# A nanobody against trigger factor

The starting design is a nanobody of 119 residues, set against trigger factor from Rhodobacterales. Structures and changes in binding are all computed, reflecting how a structure prediction model rates each variant's interface, and none is measured.

Target sequence: MRVLTDFEGAWQFEREITHADGTVARARGMAQFTPDNDGLAYRETGEIDVNGQVLTFERAYQWQADLSVHFDDGRYFHAVPPNGGQATHFCDPDTYVVTYDFVGWPTWIAKWAVSGPKKDYVMQTRYSPVSA

Starting design: EVQLVESGGGLVQPGGSLRLSCAASGFTFSNYDMSWVRQAPGKGLEWVSYIDFAGSLKNYADSVKGRFTISRDNSKNTLYLQMNSLRAEDTASYYCARNNGGPFEYDVWGQGTLVTVSS

A model of the two together, with the target as the first chain:
């Protein structure tokens, strides 16, 4: 059973994004959960290879003590099941099905299946703690 | 009418900074991903940066990483590009674009704002 403080700190990650047309992009980078009021600010940076072109990216979310996750503009996204499993969220016009796997903790997996009028992809991220 | 209007371009010395703005109207701005795309004189379009509808995901071309920051204020219907450590090769017309489907697919464009980096 996970609690918010289990996530605090630095993580390295590997990510694979599969689009509806079968195109696959791979990414890697670093993520950090840092204290922010009564929650954790999630920040990640990384590089993604798109058709042989390397792009950089960053992502930001806010995680709260009840394991709720919010977008950077404050809109509610989903709640992380403490024992892992699936959370479904409708963020008009798109549907996010987010799955957490904590079986191999402190290595963990987050999977996003995103579908909507303009989005159709699956993103899987494997997180590992940074040892130093 | 769906509109994107860029501003903030101008002449700046190498190493300088500029902040571009893009005012959006005629659509629900907070539901759309947005991009900055630039065109150097006599050249093709070059994607610069992307930001998702909520500001949670941001992507940058390798040529601008660490120097440019994309942001948005959904309460003001405004997209921004903070450009630091400008170089001569950053000289271009900069366009605000509304994404349609993916980070390189656009359905609405602004008129552009010219940035000239010269000593």
């Amino acid at each position: 059973m996970r609690v918010l403080t289990d996530f605090e700190g630095a993580w390295q990650f590997e990510r694979e994004i599969t689009h509806a047309d079968g195109t696959v992009a791979r990414a890697r980078g670093m993520a950090q959960f840092t204290p922010d009021n009564d929650g954790l600010a999630y920040r990640e940076t990384g590089e993604i290879d798109v058709n042989g072109q390397v792009l950089t990216f960053e992502r930001a979310y806010q995680w709260q003590a009840d394991l709720s996750v919010h977008f950077d503009d404050g809109r509610y996204f989903h709640a992380v099941p403490p024992n892992g499993g699936q959370a479904t969220h409708f963020c008009d016009p798109d549907t996010y099905v987010v799955t957490y796997d904590f079986v191999g903790w402190p290595t963990w997996i987050a999977k996003w299946a995103v579908s909507g009028p303009k989005k159709d992809y699956v993103m899987q991220t494997r997180y590992s703690p940074v040892s130093a | 009418e769906v509109q994107l209007v860029e501003s903030g371009g101008g002449l700046v010395q190498p190493g300088g900074s500029l902040r571009l703005s893009c005012a959006a109207s005629g659509f629900t701005f907070s539901n759309y991903d947005m991009s900055w795309v630039r065109q150097a004189p006599g050249k093709g379009l070059e994607w610069v940066s992307y930001i998702d509808f909520a500001g949670s995901l941001k992507n940058y071309a390798d040529s601008v990483k660490g120097r440019f920051t994309i942001s948005r204020d959904n309460s003001k219907n405004t997209l921004y590009l903070q450009m630091n450590s400008l170089r001569a090769e950053d000289t271009a017309s900069y366009y605000c674009a509304r994404n349609n489907g993916g980070p390189f697919e656009y359905d609405v464009w602004g008129q552009g704002t010219l940035v000239t980096v010269s000593s």

Numbering runs sequentially along each chain, without an antibody scheme. The binder's CDR2 and adjoining framework lie along a target strand, where binder Ser56, Lys58 and Tyr60 pair backbone to backbone with target Ala60, Glu58 and Thr56. Binder Phe53 rests against target Phe71, Arg75 and Cys91. CDR1 reaches target Arg75, and CDR3 reaches target Lys118.

Each design is compared with the parent, the best design up to that point.

## CDR2 and the flanking loops

Consider Y32R, S56T, L57F and G101S together. Relative to the parent, predicted affinity falls sharply. The model cannot place this binder reliably, so its new contacts are unknown. In the parent, binder Ser56 hydrogen-bonds to the backbone of target Ala60 and Asp72 and lies against Tyr61. Threonine's extra methyl may crowd this site, although any of the other changes could be responsible.

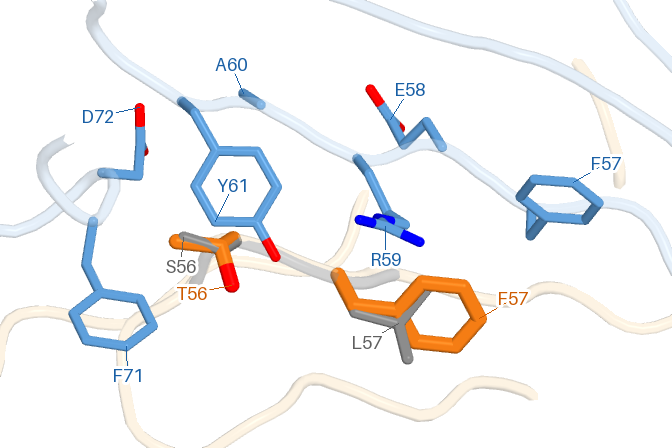
S56T and L57F near target Arg59, Ala60, Tyr61 and Asp72, with old side chains gray, new ones orange and target residues blue. Each close-up shows one of several predicted models, with close polar atoms joined by dashes; a bond that most other predictions lack is treated as absent in the text.

Let's turn to F53T with G55Y. The pair is predicted to hurt binding badly, and no dependable pose emerges. Threonine is probably too small to replace the binder's Phe53 ring against target Phe71, Arg75 and Cys91. Tyrosine also adds bulk where binder Gly55 only grazes target Asp72.

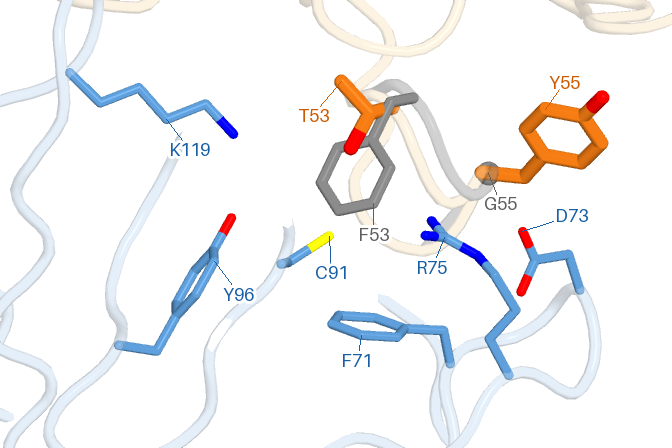
F53T and G55Y near target Phe71, Arg75 and Cys91.

The S30D, Y32P, D33I, N100E variant falls far short of the parent in predicted binding. Its placement is uncertain. Binder Asn100 hydrogen-bonds to target Lys118 in the parent, and binder Asp33 lies near target Lys119. Isoleucine removes a complementary charge and proline may distort CDR1, but the effects cannot be separated.

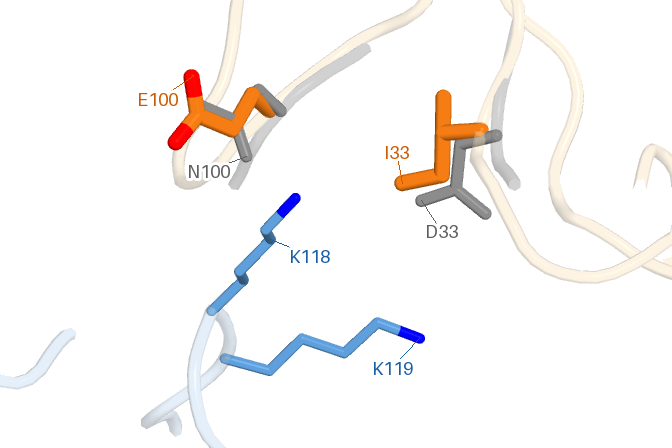
N100E and D33I near target Lys118 and Lys119.

N31D, compared with the parent, is predicted to leave affinity about the same. Binder Asn31 only brushes target Arg75 and Asp92, whereas aspartate forms a salt bridge with Arg75. Repulsion from Asp92 or the cost of shedding water may offset it. The change is not kept.

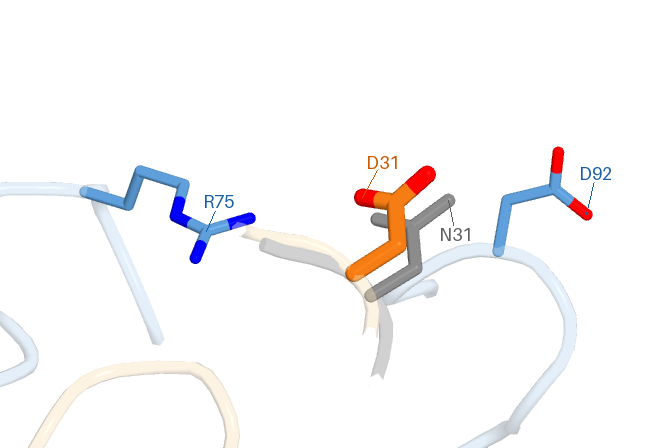
N31D near target Arg75 and Asp92.

Binding is next evaluated for A54L, G55I, N59G and G101L, which together greatly weaken it in the prediction. No reliable pose results. In the parent, binder Ala54 sits against target Phe71 and shares a backbone hydrogen bond with Asp73, while the other three positions make only glancing contact. Larger residues at 54 and 55 may not fit so close an approach.

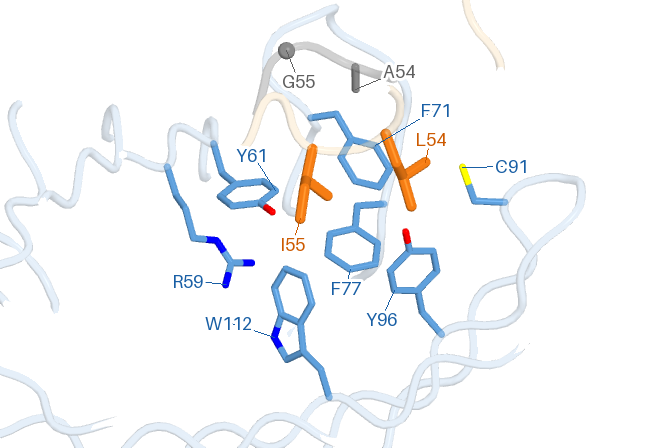
A54L and G55I overlaid on the parent's pose, near target Tyr61, Phe71 and Tyr96.

Consider F53I with F104L. Predicted affinity drops far below the parent's, and the complex becomes uncertain. Binder Phe104 has only marginal contact with target Val50 and Leu55, so suspicion falls more on position 53. Isoleucine is hydrophobic, but lacks the flat face that phenylalanine offers target Phe71 and Arg75.

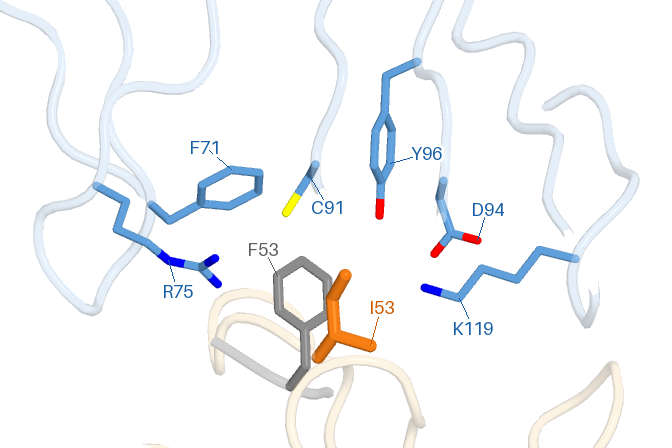
F53I near target Phe71, Arg75 and Cys91.

## The interface rim and the paired strand

Now take Y32K with Y106H. This pair is predicted to help binding, and the design becomes the parent. Neither binder position contacts the target consistently, before or after. Elsewhere, binder Lys58 stops packing against target Glu58 but keeps its backbone bond. The contacts do not explain the gain.

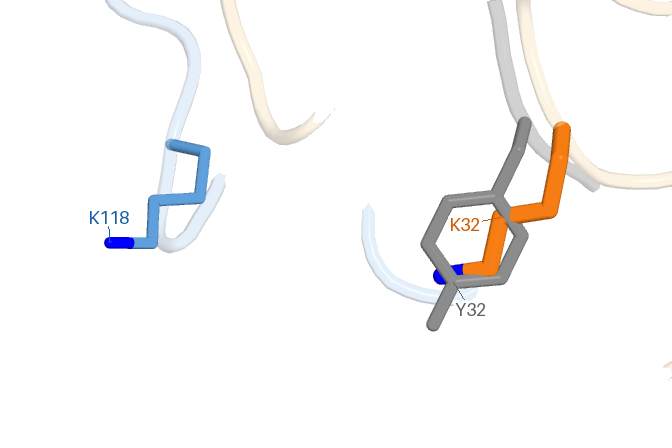
Y32K near target Lys118.

The S30R, G55R, S56W, L57R variant greatly underperforms the parent in modelled binding. It has no dependable pose. Arginines at binder positions 30 and 57 would bring positive charge toward target Arg75 and Arg59, respectively. Tryptophan would also replace Ser56's small, hydrogen-bonding side chain with a bulky ring system, so both repulsion and crowding are plausible.

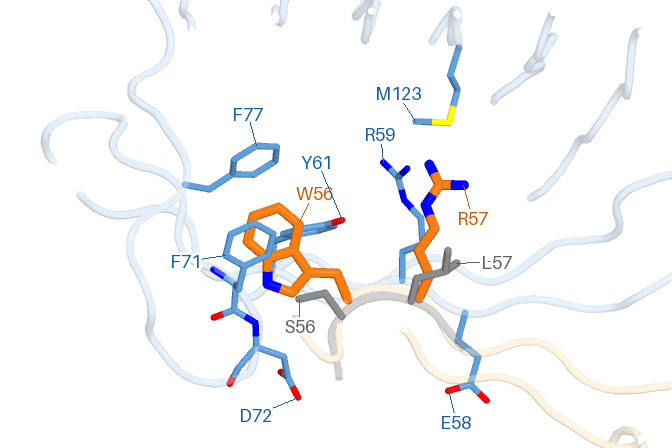
S56W and L57R overlaid on the parent's pose, near target Arg59, Tyr61 and Asp72.

A54E with K58H, compared with the parent, is predicted to reduce affinity severely. The model finds no convincing placement. Binder Ala54 lies against target Phe71 and Asp73, where glutamate would add bulk and negative charge beside an acidic loop. Binder Lys58 pairs with target Glu58 through its backbone, which histidine could in principle also do, though it is not tried alone.

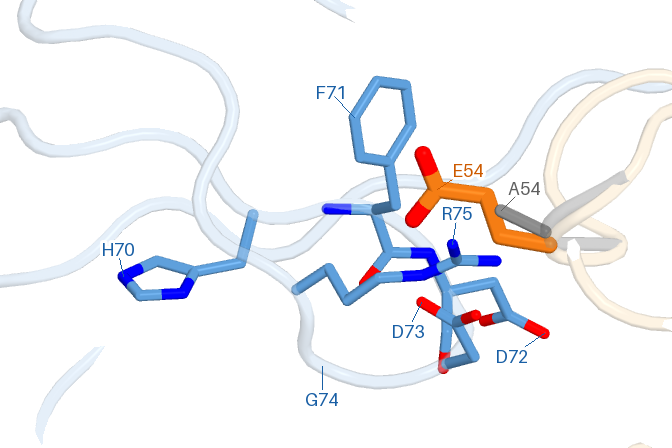
A54E overlaid on the parent's pose, near target Phe71, Asp72 and Asp73.

Binding is evaluated for L57D alone, which improves it in the prediction. Both leucine and aspartate at this binder position lie against target Arg59. No salt bridge appears, but a negative charge beside the arginine plausibly accounts for the gain. Asp57 joins Lys32 and His106 in the new parent.

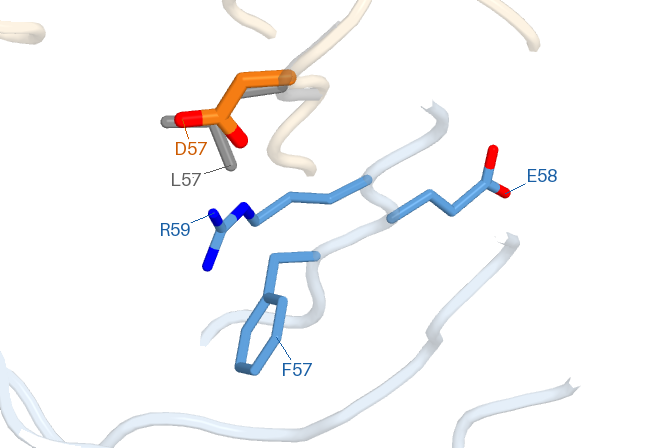
L57D near target Phe57, Glu58 and Arg59.

## Around the target's arginines and lysines

Consider S30Y, N31K, K32W and P103L. Relative to the parent, predicted affinity rises, and all four are carried forward. Binder Tyr30 keeps serine's backbone hydrogen bond to target Arg75 and adds packing against it. At binder position 31, asparagine's hydrogen bond to Arg75 in the parent gives way to lysine's salt bridge with target Asp92 and a backbone hydrogen bond to Lys118.

Binder Trp32 rests against target Lys118, where Lys32 had no lasting contact, and an aromatic face suits lysine's long chain and charged tip. Binder Leu103 just reaches target Leu55. The gain belongs to the group as a whole.

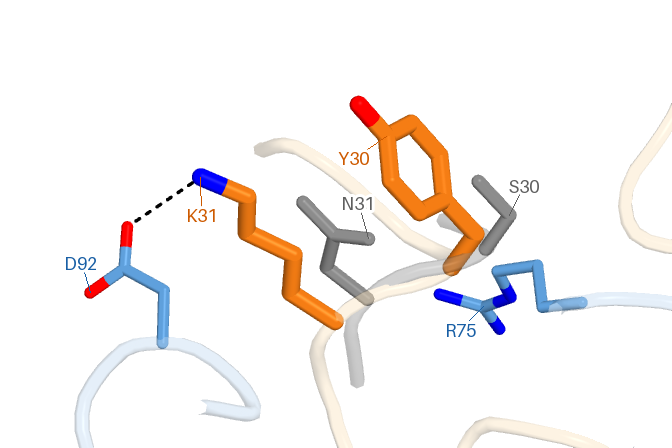
N31K and S30Y near target Arg75 and Asp92.

Let's look at D33L, Y50L, N100F and L103R. Together they are expected to hurt binding severely, and the pose becomes unreliable. In the parent, binder Asp33 forms a salt bridge with target Lys119, which leucine cannot do. That is a plausible cause, although the other three positions, in light contact with target Lys119, Lys118 and Leu55, may also contribute.

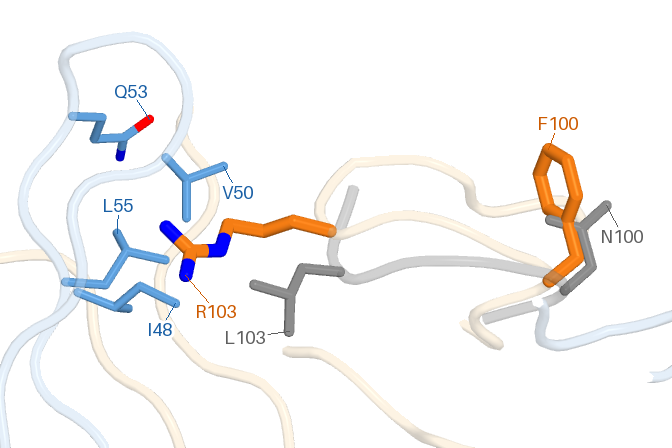
N100F and L103R overlaid on the parent's pose, near target Val50, Gln53 and Leu55.

The K31V, A54P, G55M, G101F variant trails far behind the parent in predicted binding. It cannot be placed with confidence. Valine lacks the charge that links binder Lys31 to target Asp92. Proline has no backbone amide hydrogen and may disturb binder position 54's pairing with target Asp73, while both glycines give way to large side chains.

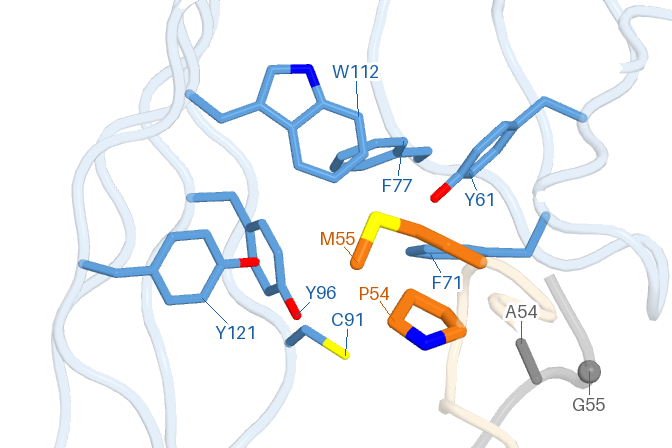
A54P and G55M overlaid on the parent's pose, near target Tyr61, Phe71 and Tyr96.

Y30F, compared with the parent, is predicted to preserve affinity. Binder Phe30 keeps both the backbone hydrogen bond and the packing with target Arg75, so tyrosine's hydroxyl appears dispensable. The parent retains Tyr30.

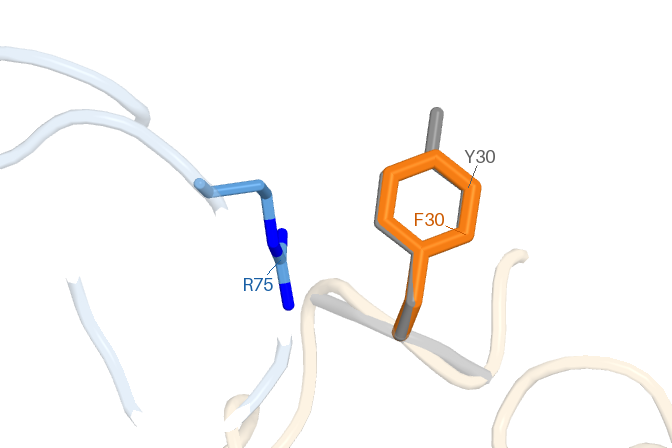
Y30F beside target Arg75.

Binding is evaluated for W32Y with D57L, which lower it in the prediction. Binder Tyr32 does not keep tryptophan's contact with target Lys118, and binder Lys31 loses its backbone bond to the same residue. Binder Leu57 still lies against target Arg59, but undoes a change that was favorable alone. Both substitutions may contribute, and neither is kept.

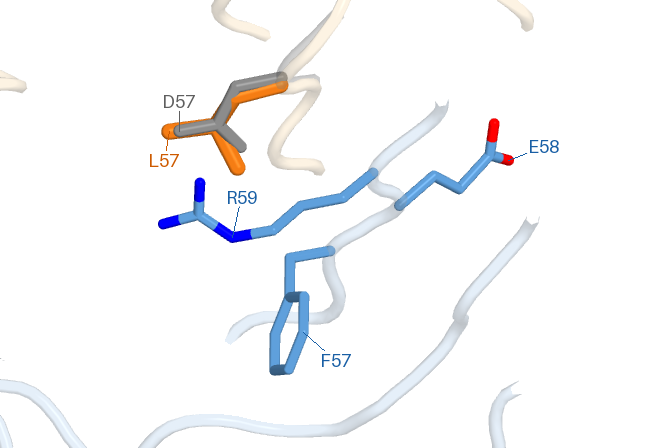
D57L near target Phe57, Glu58 and Arg59.

Consider Y30D. Relative to the parent, predicted affinity is essentially unchanged. Binder Asp30 makes the same backbone bond and packing with target Arg75 as tyrosine does, suggesting that a ring is unnecessary here. The parent stands.

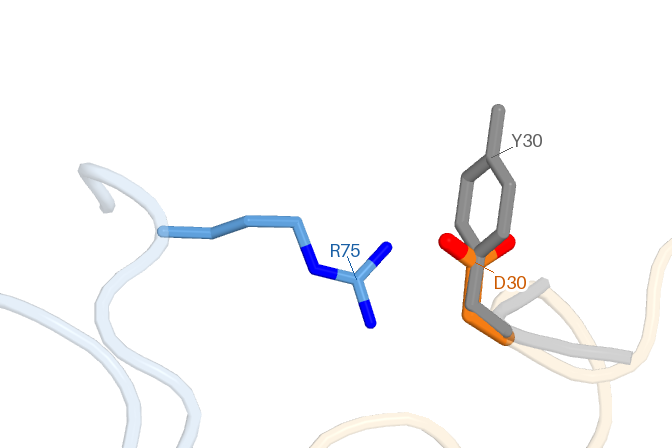
Y30D beside target Arg75.

## The whole interface

The best design carries S30Y, N31K, Y32W, L57D, P103L and Y106H. It has a confidently modelled interface and is predicted to bind far better than the starting design.

Final design: EVQLVESGGGLVQPGGSLRLSCAASGFTFYKWDMSWVRQAPGKGLEWVSYIDFAGSDKNYADSVKGRFTISRDNSKNTLYLQMNSLRAEDTASYYCARNNGGLFEHDVWGQGTLVTVSS

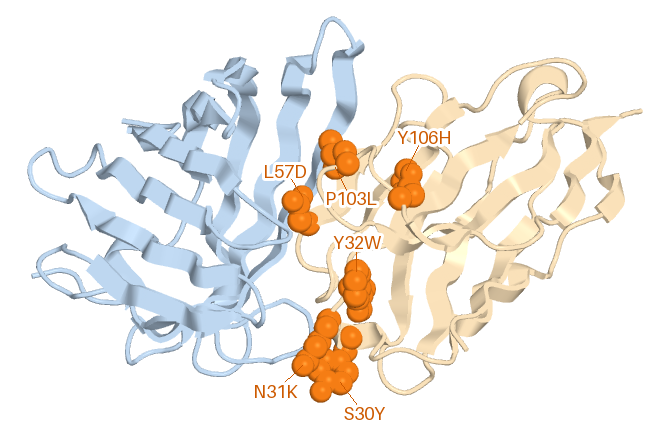
The final complex, with the target pale blue, the binder pale orange and side chains that differ from the start as orange spheres.

The predictions favor preserving the binder's backbone pairing at Ser56, Lys58 and Tyr60, with aromatic Phe53 against target Phe71, Arg75 and Cys91, and small residues at binder positions 54 to 56. Every design that replaces Phe53 or enlarges those small residues fares much worse, though always with several changes at once. In the binder's framework, Trp47 against target Leu55, Lys65 against Glu47 and Asn74 against Asp73 are present at both start and finish, but are never varied.

Around this core, the predictions favor complementary charge. The clearest case is binder Asp57 beside target Arg59. With less direct support, they favor binder Lys31 opposite target Asp92, Asp33 opposite Lys119, and the large ring of Trp32 against Lys118. Binder position 30 accepts tyrosine, phenylalanine or aspartate about equally. They argue against bulk in the CDR2 turn, a smaller side chain at 53, and like charges facing target Arg59 or Asp73.